The starting design is a 125-residue nanobody that has no well-defined position on its target, a YgjP-like metallopeptidase domain-containing protein from Clostridioides difficile.

Target sequence: MKDILKKWYKSESEKIVIEKLQKLKNKSEIMNSLTPACIKVKEQNKRWGSCTSKGNIYINSKISMTRPKSIEYILVHEFSHLVHMNHSKEFYKFVGRIMPSYKEEEVWLKNNSYKLKL

Starting nanobody: QVQLVESGGGSVQAGGSLRLSCAASGSVSSLGGMGWFRQAPGKEREGVAALRTSDGSTYYANSVKGRFTVSLDNAKNTVYLQMNSLKPEDTALYYCAAIKVRLRRPTLGIVYAYWGQGTQVTVSA

Co-folded model of the target and the binder:
């Protein structure tokens, strides 16, 4: 029973990621030009997403539980790590060129992430 | 972790040629793409030429198409920019740039993470 719900939940999050990513690629040449080594949805306890130095992107299976604009920001954030691994000034400048409204979502997630991390 | 060093800049009269070189400290085969950018005084930096390292495909800004050629020498870990029929408006500081992640196509977009210090090109009338 619990495993069936987890499978359904992950599958729904994968559909959301595919849809949101395609929309981002359609409106952003930067997003369209970047190719991660892989992108996968998985359960994570502490983070909405991650990006390894080899270009593997993992998105938290709980992303279906947050608002659509925040999902967009999470994807842009992790794709930006393909270019800038650290949260430097250059990283956020890069994020802002893709998603100018990102600061609004950063604030929203900071205020609401503790309720959704688990 | 990737260091890029440009060379080959200088002064030349209009109609002349220069070849810029960009030596990479790491293997260029581990890079996804490389590009040349330039910045004239008082202007925004602009893309000039790009190369995707996986297949050698290239892309050029309209202002340099037909005059500039970007190429890669894997054995020397060096990217070249051959600049022919130079014009005064080509005067700028030229930067080499690189990205490790694979690109869908060569791009002049702002995706590059590693940058050289630049080499000056001055074209007199």
């Amino acid at each position: 029973m619990k495993d069936i719900l987890k499978k359904w939940y992950k599958s729904e999050s994968e559909k959301i990621v595919i849809e949101k990513l395609q929309k981002l690629k359609n409106k952003s040449e930067i997003m369209n030009s970047l190719t991660p080594a892989c992108i996968k949805v998985k359960e994570q306890n502490k983070r909405w997403g991650s990006c390894t130095s080899k270009g593997n992107i993992y998105i938290n299976s709980k992303i279906s539980m947050t608002r659509p604009k925040s999902i967009e920001y999470i994807l842009v954030h992790e794709f930006s790590h393909l270019v800038h691994m650290n949260h430097s000034k250059e990283f956020y400048k890069f994020v802002g060129r893709i998603m100018p409204s990102y600061k609004e979502e950063e604030v929203w997630l900071k205020n609401n992430s503790y309720k959704l991390k688990l | 972790q990737v260091q890029l060093v440009e060379s080959g800049g200088g002064s030349v009269q209009a109609g002349g040629s220069l070849r810029l070189s960009c030596a990479a400290s790491g293997s260029v085969s581990s890079l996804g793409g490389m590009g040349w950018f330039r910045q004239a005084p008082g202007k925004e930096r602009e893309g000039v030429a790009a190369l995707r390292t996986s297949d050698g495909s290239t892309y050029y800004a309209n202002s340099v198409k037909g005059r500039f050629t970007v190429s890669l020498d894997n054995a020397k870990n060096t990217v070249y920019l051959q600049m022919n029929s130079l014009k005064p408006e080509d005067t700028a500081l030229y930067y080499c740039a690189a990205i490790k992640v694979r690109l869908r196509r060569p791009t002049l977009g702002i995706v590059y993470a590693y940058w050289g210090q630049g080499t000056q090109v001055t074209v007199s009338a």

Every structure here is computed, and every verdict on binding comes from a prediction about the interface, not from a measurement. Residues are numbered sequentially along each chain, without an antibody numbering scheme. All replacements fall in the nanobody's CDR3, its third antigen-binding loop.

Round 1 changes leucine 103 to phenylalanine, and predicted binding is weaker. The binder lacks a reliable placement with either side chain, so contacts cannot explain the drop.

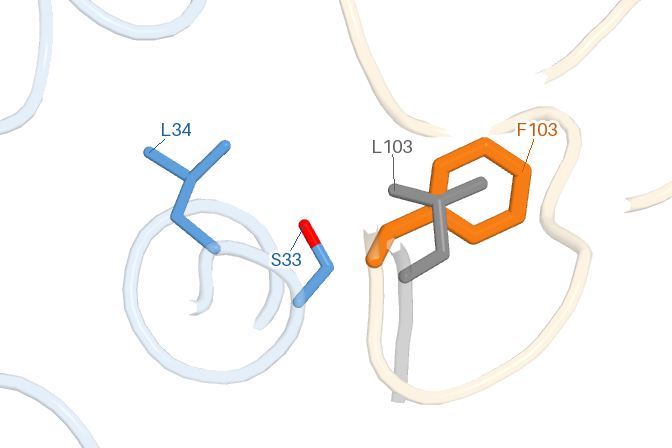
Leucine 103 to phenylalanine beside target Ser33 and Leu34, with the old side chain in gray, the new in orange and target residues in blue. Dashes in these pictures mark polar contacts in a single prediction; the text goes by what most predictions agree on, which may be fewer bonds.

Round 2 combines valine 101 to isoleucine with arginine 104 to lysine, and ranks worse than the start. Both replacements keep the chemical character of the original, and the binder remains unsettled.

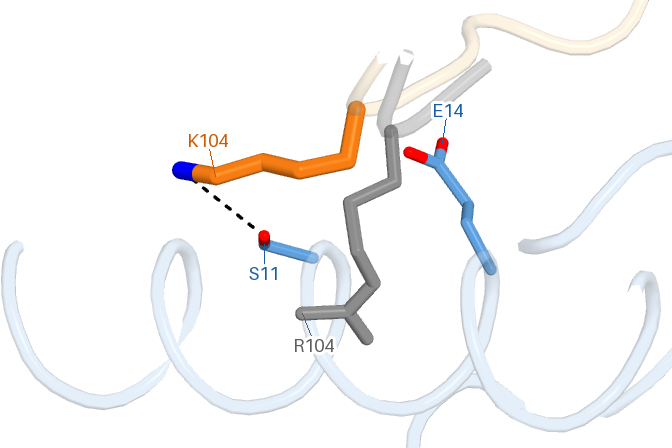
Arginine 104 to lysine near target Ser11 and Glu14, with the old binder superimposed on the new pose.

In round 3, alanine 113 to proline gives a poorer predicted binder. Proline restricts the backbone, but no dependable interface emerges against which to judge that effect.

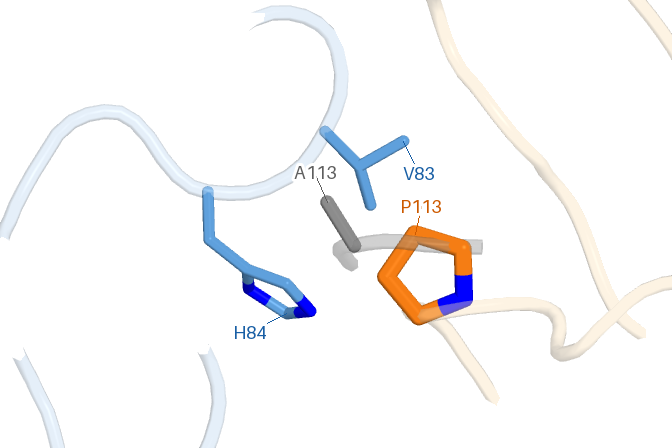
Alanine 113 to proline, with target Val83 and His84.

Round 4 pairs arginine 104 to leucine with isoleucine 110 to threonine, which together are predicted to be harmful. One removes a charge and the other adds a hydroxyl group, and the binder's position stays uncertain.

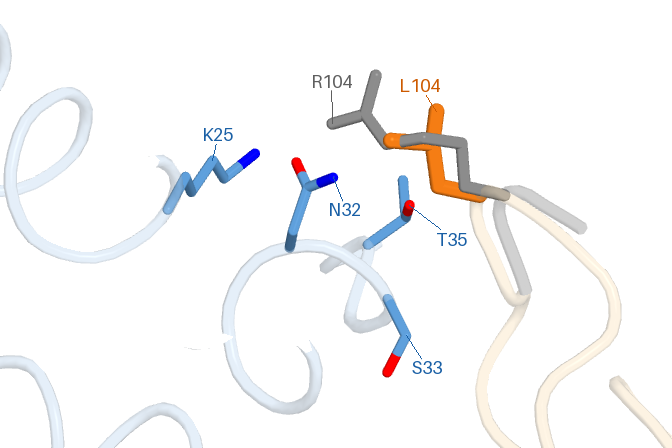
Arginine 104 to leucine, with target Lys25, Asn32, Ser33 and Thr35.

Round 5 changes isoleucine 110 to lysine, and predicted binding is far stronger. The nanobody now takes a definite position, with its Lys110 packed against Arg97 in a target helix. Both residues are positive, so charge attraction cannot explain this contact; lysine's long, flexible hydrocarbon stem may simply fit better than branched isoleucine. Nearby, the binder's Arg102, Leu103 and Arg104 lie along the target from Asn32 to Thr35. This becomes the best design so far, and Lys110 is carried forward.

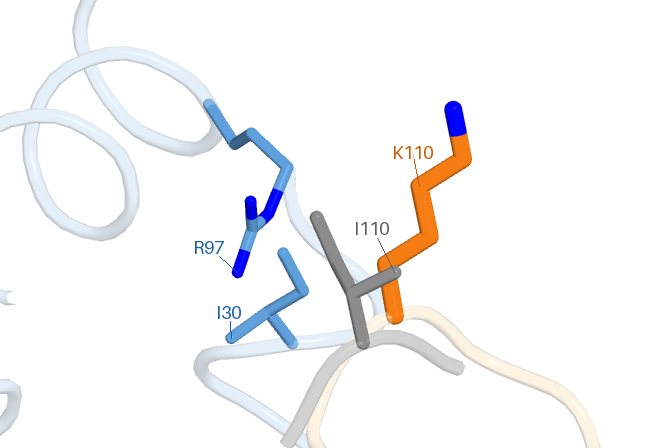
Isoleucine 110 to lysine, with target Ile30 and Arg97.

Round 6 tries arginine 104 to lysine alone, and the replacement is predicted to be harmless, ranking about level with the best design so far. Like arginine, lysine hydrogen-bonds to target Asn32, rests on Ser33 and keeps the main-chain hydrogen bond to Ser33. It also packs against Asn32. Either long, basic side chain appears to serve, and Arg104 stays.

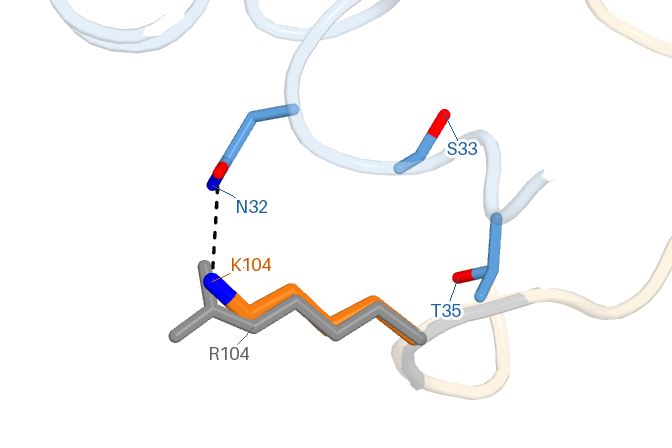
Arginine 104 to lysine, with target Asn32, Ser33 and Thr35.

In round 7, valine 101 to isoleucine and alanine 113 to threonine give a much poorer predicted binder. Beforehand, the binder's Val101 packs against target Leu82, while its Ala113 grazes Val83 and His84. Afterwards there is no reliable pose. Both new side chains are larger and may crowd this patch, but their effects cannot be separated.

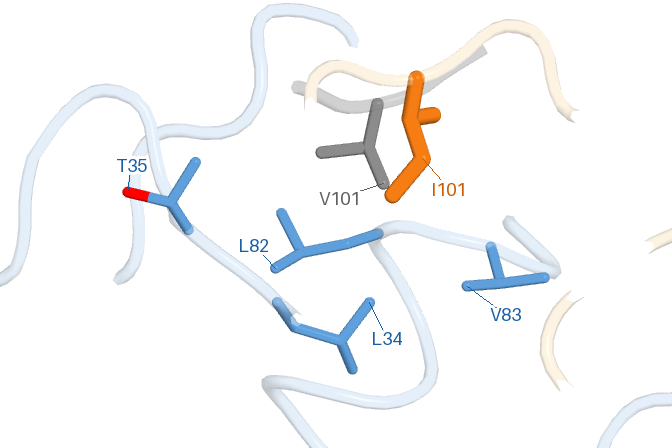
Valine 101 to isoleucine, with target Leu34, Thr35, Leu82 and Val83.

Round 8 changes isoleucine 99 to leucine, which is expected to reduce affinity sharply. The binder's Ile99 only brushes target Leu34 and Val83, yet its isomer leaves the complex without a settled arrangement. Such light contacts do not explain so large a loss. Isoleucine's branch next to the backbone may help hold the loop in shape.

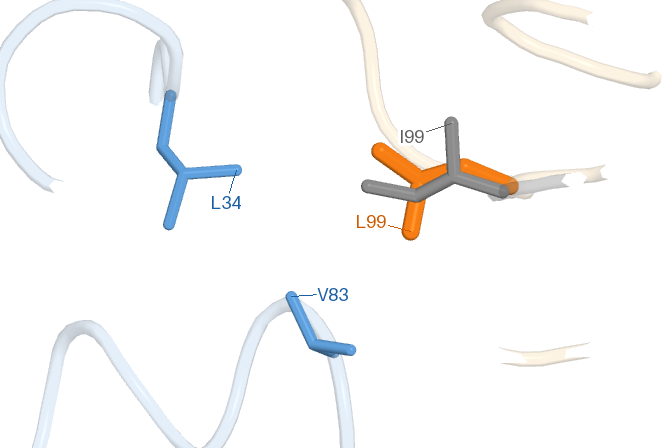
Isoleucine 99 to leucine, with target Leu34 and Val83.

Round 9 brings arginine 104 to serine together with lysine 110 to tyrosine, and ranks worse. The pose survives, and the binder's Tyr110 lies against target Phe94 as well as Arg97. Its Ser104 keeps the main-chain bond to Ser33 and hydrogen-bonds to the backbone of Asn32, but no longer packs on Ser33. Either that lost packing or the lost positive charges could be responsible.

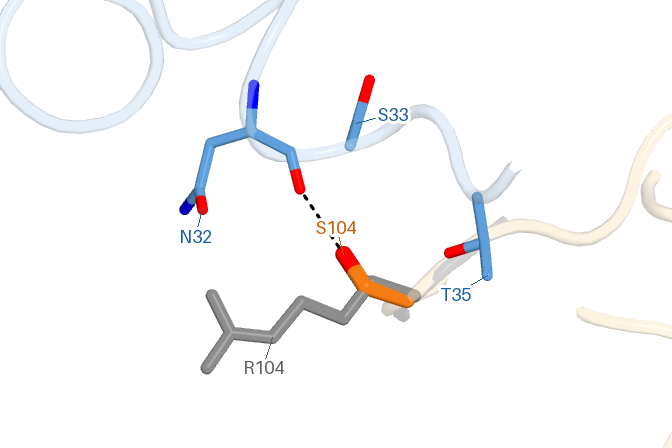
Arginine 104 to serine, with target Asn32, Ser33 and Thr35.

With isoleucine 99 to glutamine and valine 101 to threonine in round 10, predicted binding is far weaker. The original residues face the target's hydrophobic Leu34, Leu82 and Val83, and the variant cannot be placed reliably. Polar groups are costly to bury without hydrogen-bond partners, which may contribute, although round 8 shows that position 99 is sensitive even to a nonpolar replacement.

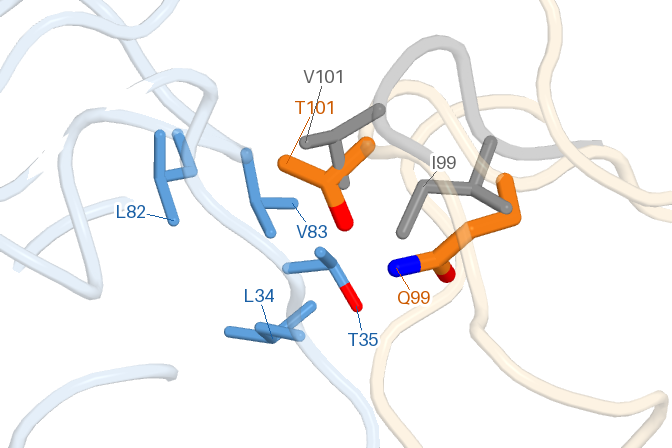
Valine 101 to threonine and isoleucine 99 to glutamine, with the variant superimposed on the earlier pose beside target Leu34, Thr35, Leu82 and Val83.

Round 11 joins leucine 103 to isoleucine with arginine 104 to lysine, and ranks far worse. Both original residues rest on target Ser33, and the variant has no clear docking position. Since Lys104 alone is tolerated in round 6, suspicion falls on Ile103, whose different branching may not suit the site.

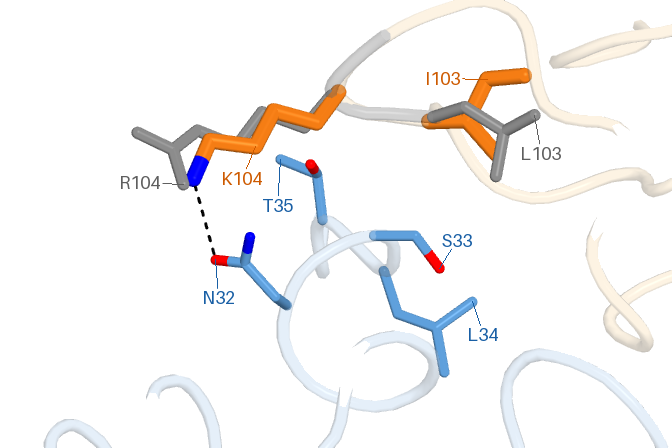
Arginine 104 to lysine and leucine 103 to isoleucine, with target Asn32, Ser33, Leu34 and Thr35.

In round 12, arginine 102 to leucine and arginine 104 to histidine are predicted to be very harmful. The binder's Arg102 packs on target Thr35 and shares a main-chain hydrogen bond with it, much as Arg104 does with Ser33. With both replaced, the pose becomes uncertain. Leucine and histidine could form the same backbone bonds, so the side chains seem to matter too.

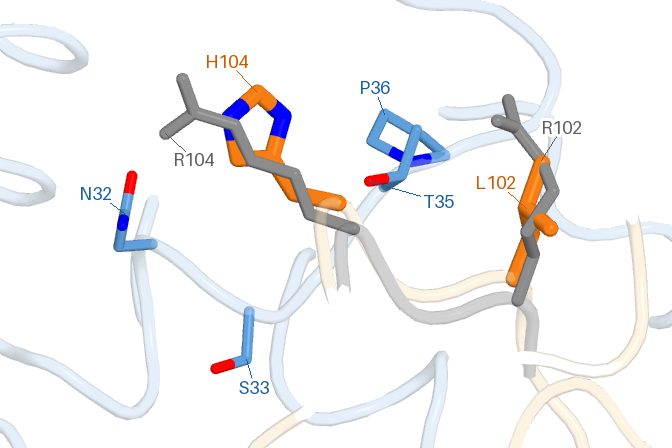
Arginine 104 to histidine and arginine 102 to leucine, with target Asn32, Ser33, Thr35 and Pro36.

Round 13 changes arginine 102 to lysine and arginine 104 to glutamine, giving a poorer predicted binder that is still docked. The binder's Lys102 keeps the backbone bond to target Thr35 but loses the packing. Its Gln104 only skims Asn32, Ser33 and Thr35, without arginine's hydrogen bonds. The looser grip plausibly explains the decline.

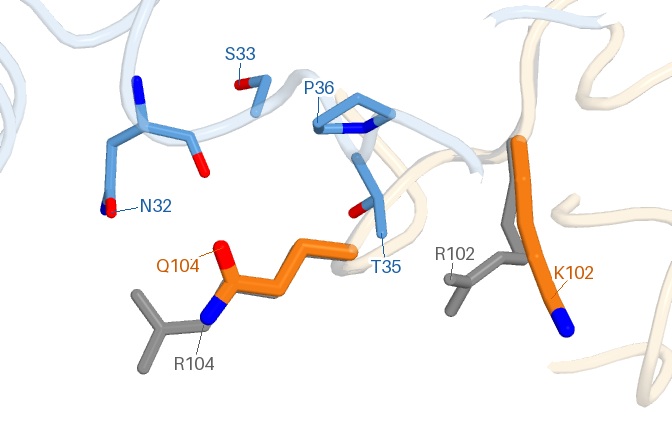
Arginine 104 to glutamine and arginine 102 to lysine, with target Asn32, Ser33, Thr35 and Pro36.

Round 14 returns to leucine 103 to phenylalanine, now alongside Lys110, and predicted binding is much weaker. Leucine sits against target Ser33, whereas phenylalanine leaves the binder with no stable placement. Taken with round 11, this suggests that being hydrophobic is not enough here and that leucine's shape matters.

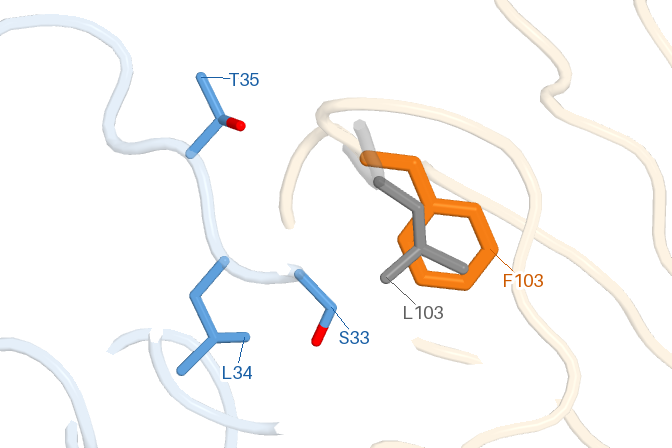
Leucine 103 to phenylalanine, with target Ser33, Leu34 and Thr35.

Arginine 102 to glutamine and arginine 104 to methionine, in round 15, are expected to reduce affinity greatly. The arginines' hold on target Asn32, Ser33 and Thr35 gives way to an undefined pose. Both new side chains are long but neutral. As in round 12, losing the positive charge at both positions may matter, although the contacts show no salt bridge to account for it.

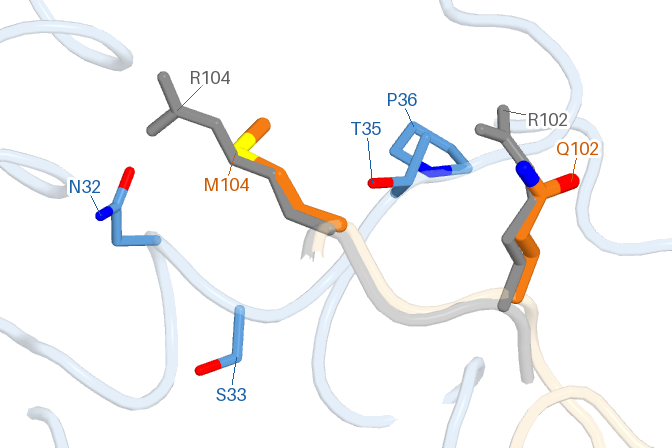
Arginine 104 to methionine and arginine 102 to glutamine, with target Asn32, Ser33, Thr35 and Pro36.

Round 16 combines valine 101 to isoleucine with leucine 103 to threonine, and ranks far worse. The original residues pack against target Leu82 and Ser33 respectively, and the variant finds no dependable position. Every design with Ile101 fares poorly, but each carries another replacement, so the case against it is indirect.

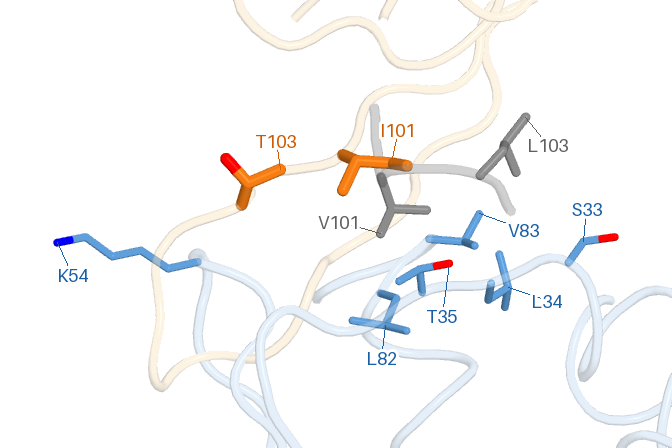
Valine 101 to isoleucine and leucine 103 to threonine, with the variant superimposed on the earlier pose beside target Ser33, Leu34, Thr35, Lys54, Leu82 and Val83.

Round 17 pairs arginine 105 to phenylalanine with alanine 113 to proline, and predicted binding is stronger. Where the binder's Arg105 only grazes target Asn32, Phe105 lies against Glu29, Asn32 and Ser33, offering a broad ring to the helix surface. Its Pro113 turns alanine's glancing contact with Val83 into hydrophobic packing. Neither can take sole credit. Proline alone ranks worse in round 3, but that design lacks both Lys110 and Phe105. Both replacements enter the best design so far.

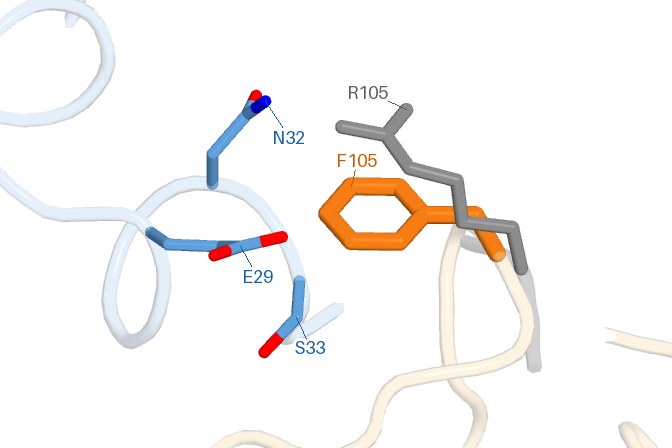
Arginine 105 to phenylalanine, with target Glu29, Asn32 and Ser33.

In round 18, threonine 107 to isoleucine is expected to enhance affinity. The binder's Thr107 lightly touches target Glu29 and Ser33, while Ile107 has no consistent target contact, so the benefit is probably an indirect adjustment of the loop. The binder's Leu103 shifts its packing from Ser33 to Leu34, Phe105 gains a backbone hydrogen bond to Ser33, and Leu108 settles against Glu29. Arg104 gives up a hydrogen bond to the backbone of Asn32, but also escapes the like charge of target Lys25. Ile107 is kept.

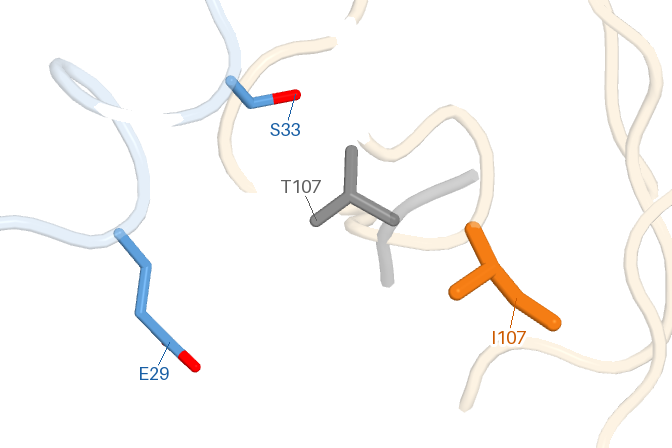
Threonine 107 to isoleucine, with target Glu29 and Ser33.

This design is the best overall. With Phe105, Ile107, Lys110 and Pro113, it ranks far better than the start and has a confidently predicted interface.

Final nanobody: QVQLVESGGGSVQAGGSLRLSCAASGSVSSLGGMGWFRQAPGKEREGVAALRTSDGSTYYANSVKGRFTVSLDNAKNTVYLQMNSLKPEDTALYYCAAIKVRLRFPILGKVYPYWGQGTQVTVSA

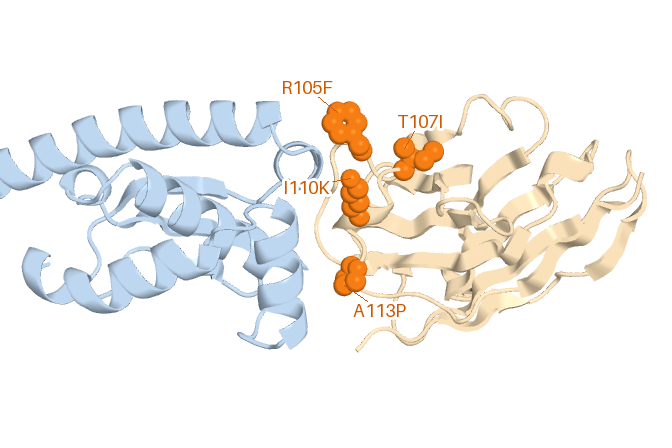
The whole final complex, with the target in pale blue, the binder in pale orange and the side chains that differ from the start as orange spheres.

For this target, the predictions favor a CDR3 that runs along the stretch from Glu29 to Thr35, where a helix gives way to a loop. Binder positions 102 and 104 make main-chain hydrogen bonds to Thr35 and Ser33, and do best with long, basic side chains: arginine at 102, and arginine or lysine at 104. The largest predicted gain comes from lysine at 110, which in the final model forms a salt bridge with target Glu29, packs on Ile30 and makes a backbone hydrogen bond to Arg97.

Around these, the predictions favor closely fitted nonpolar residues: the binder's Val101 on target Leu82, Leu103 on Leu34, Leu108 on Glu29, Val111 on Ile30 and Leu34, and, as a jointly tested pair, Phe105 on Asn32 and Ser33 with Pro113 on Val83. Isoleucine is preferred at 99 and 107, perhaps for shaping the loop. The predictions argue against removing both positive charges at 102 and 104, and against disturbing Ile99, Leu103 or, less certainly, Val101, even with a side chain that looks very similar.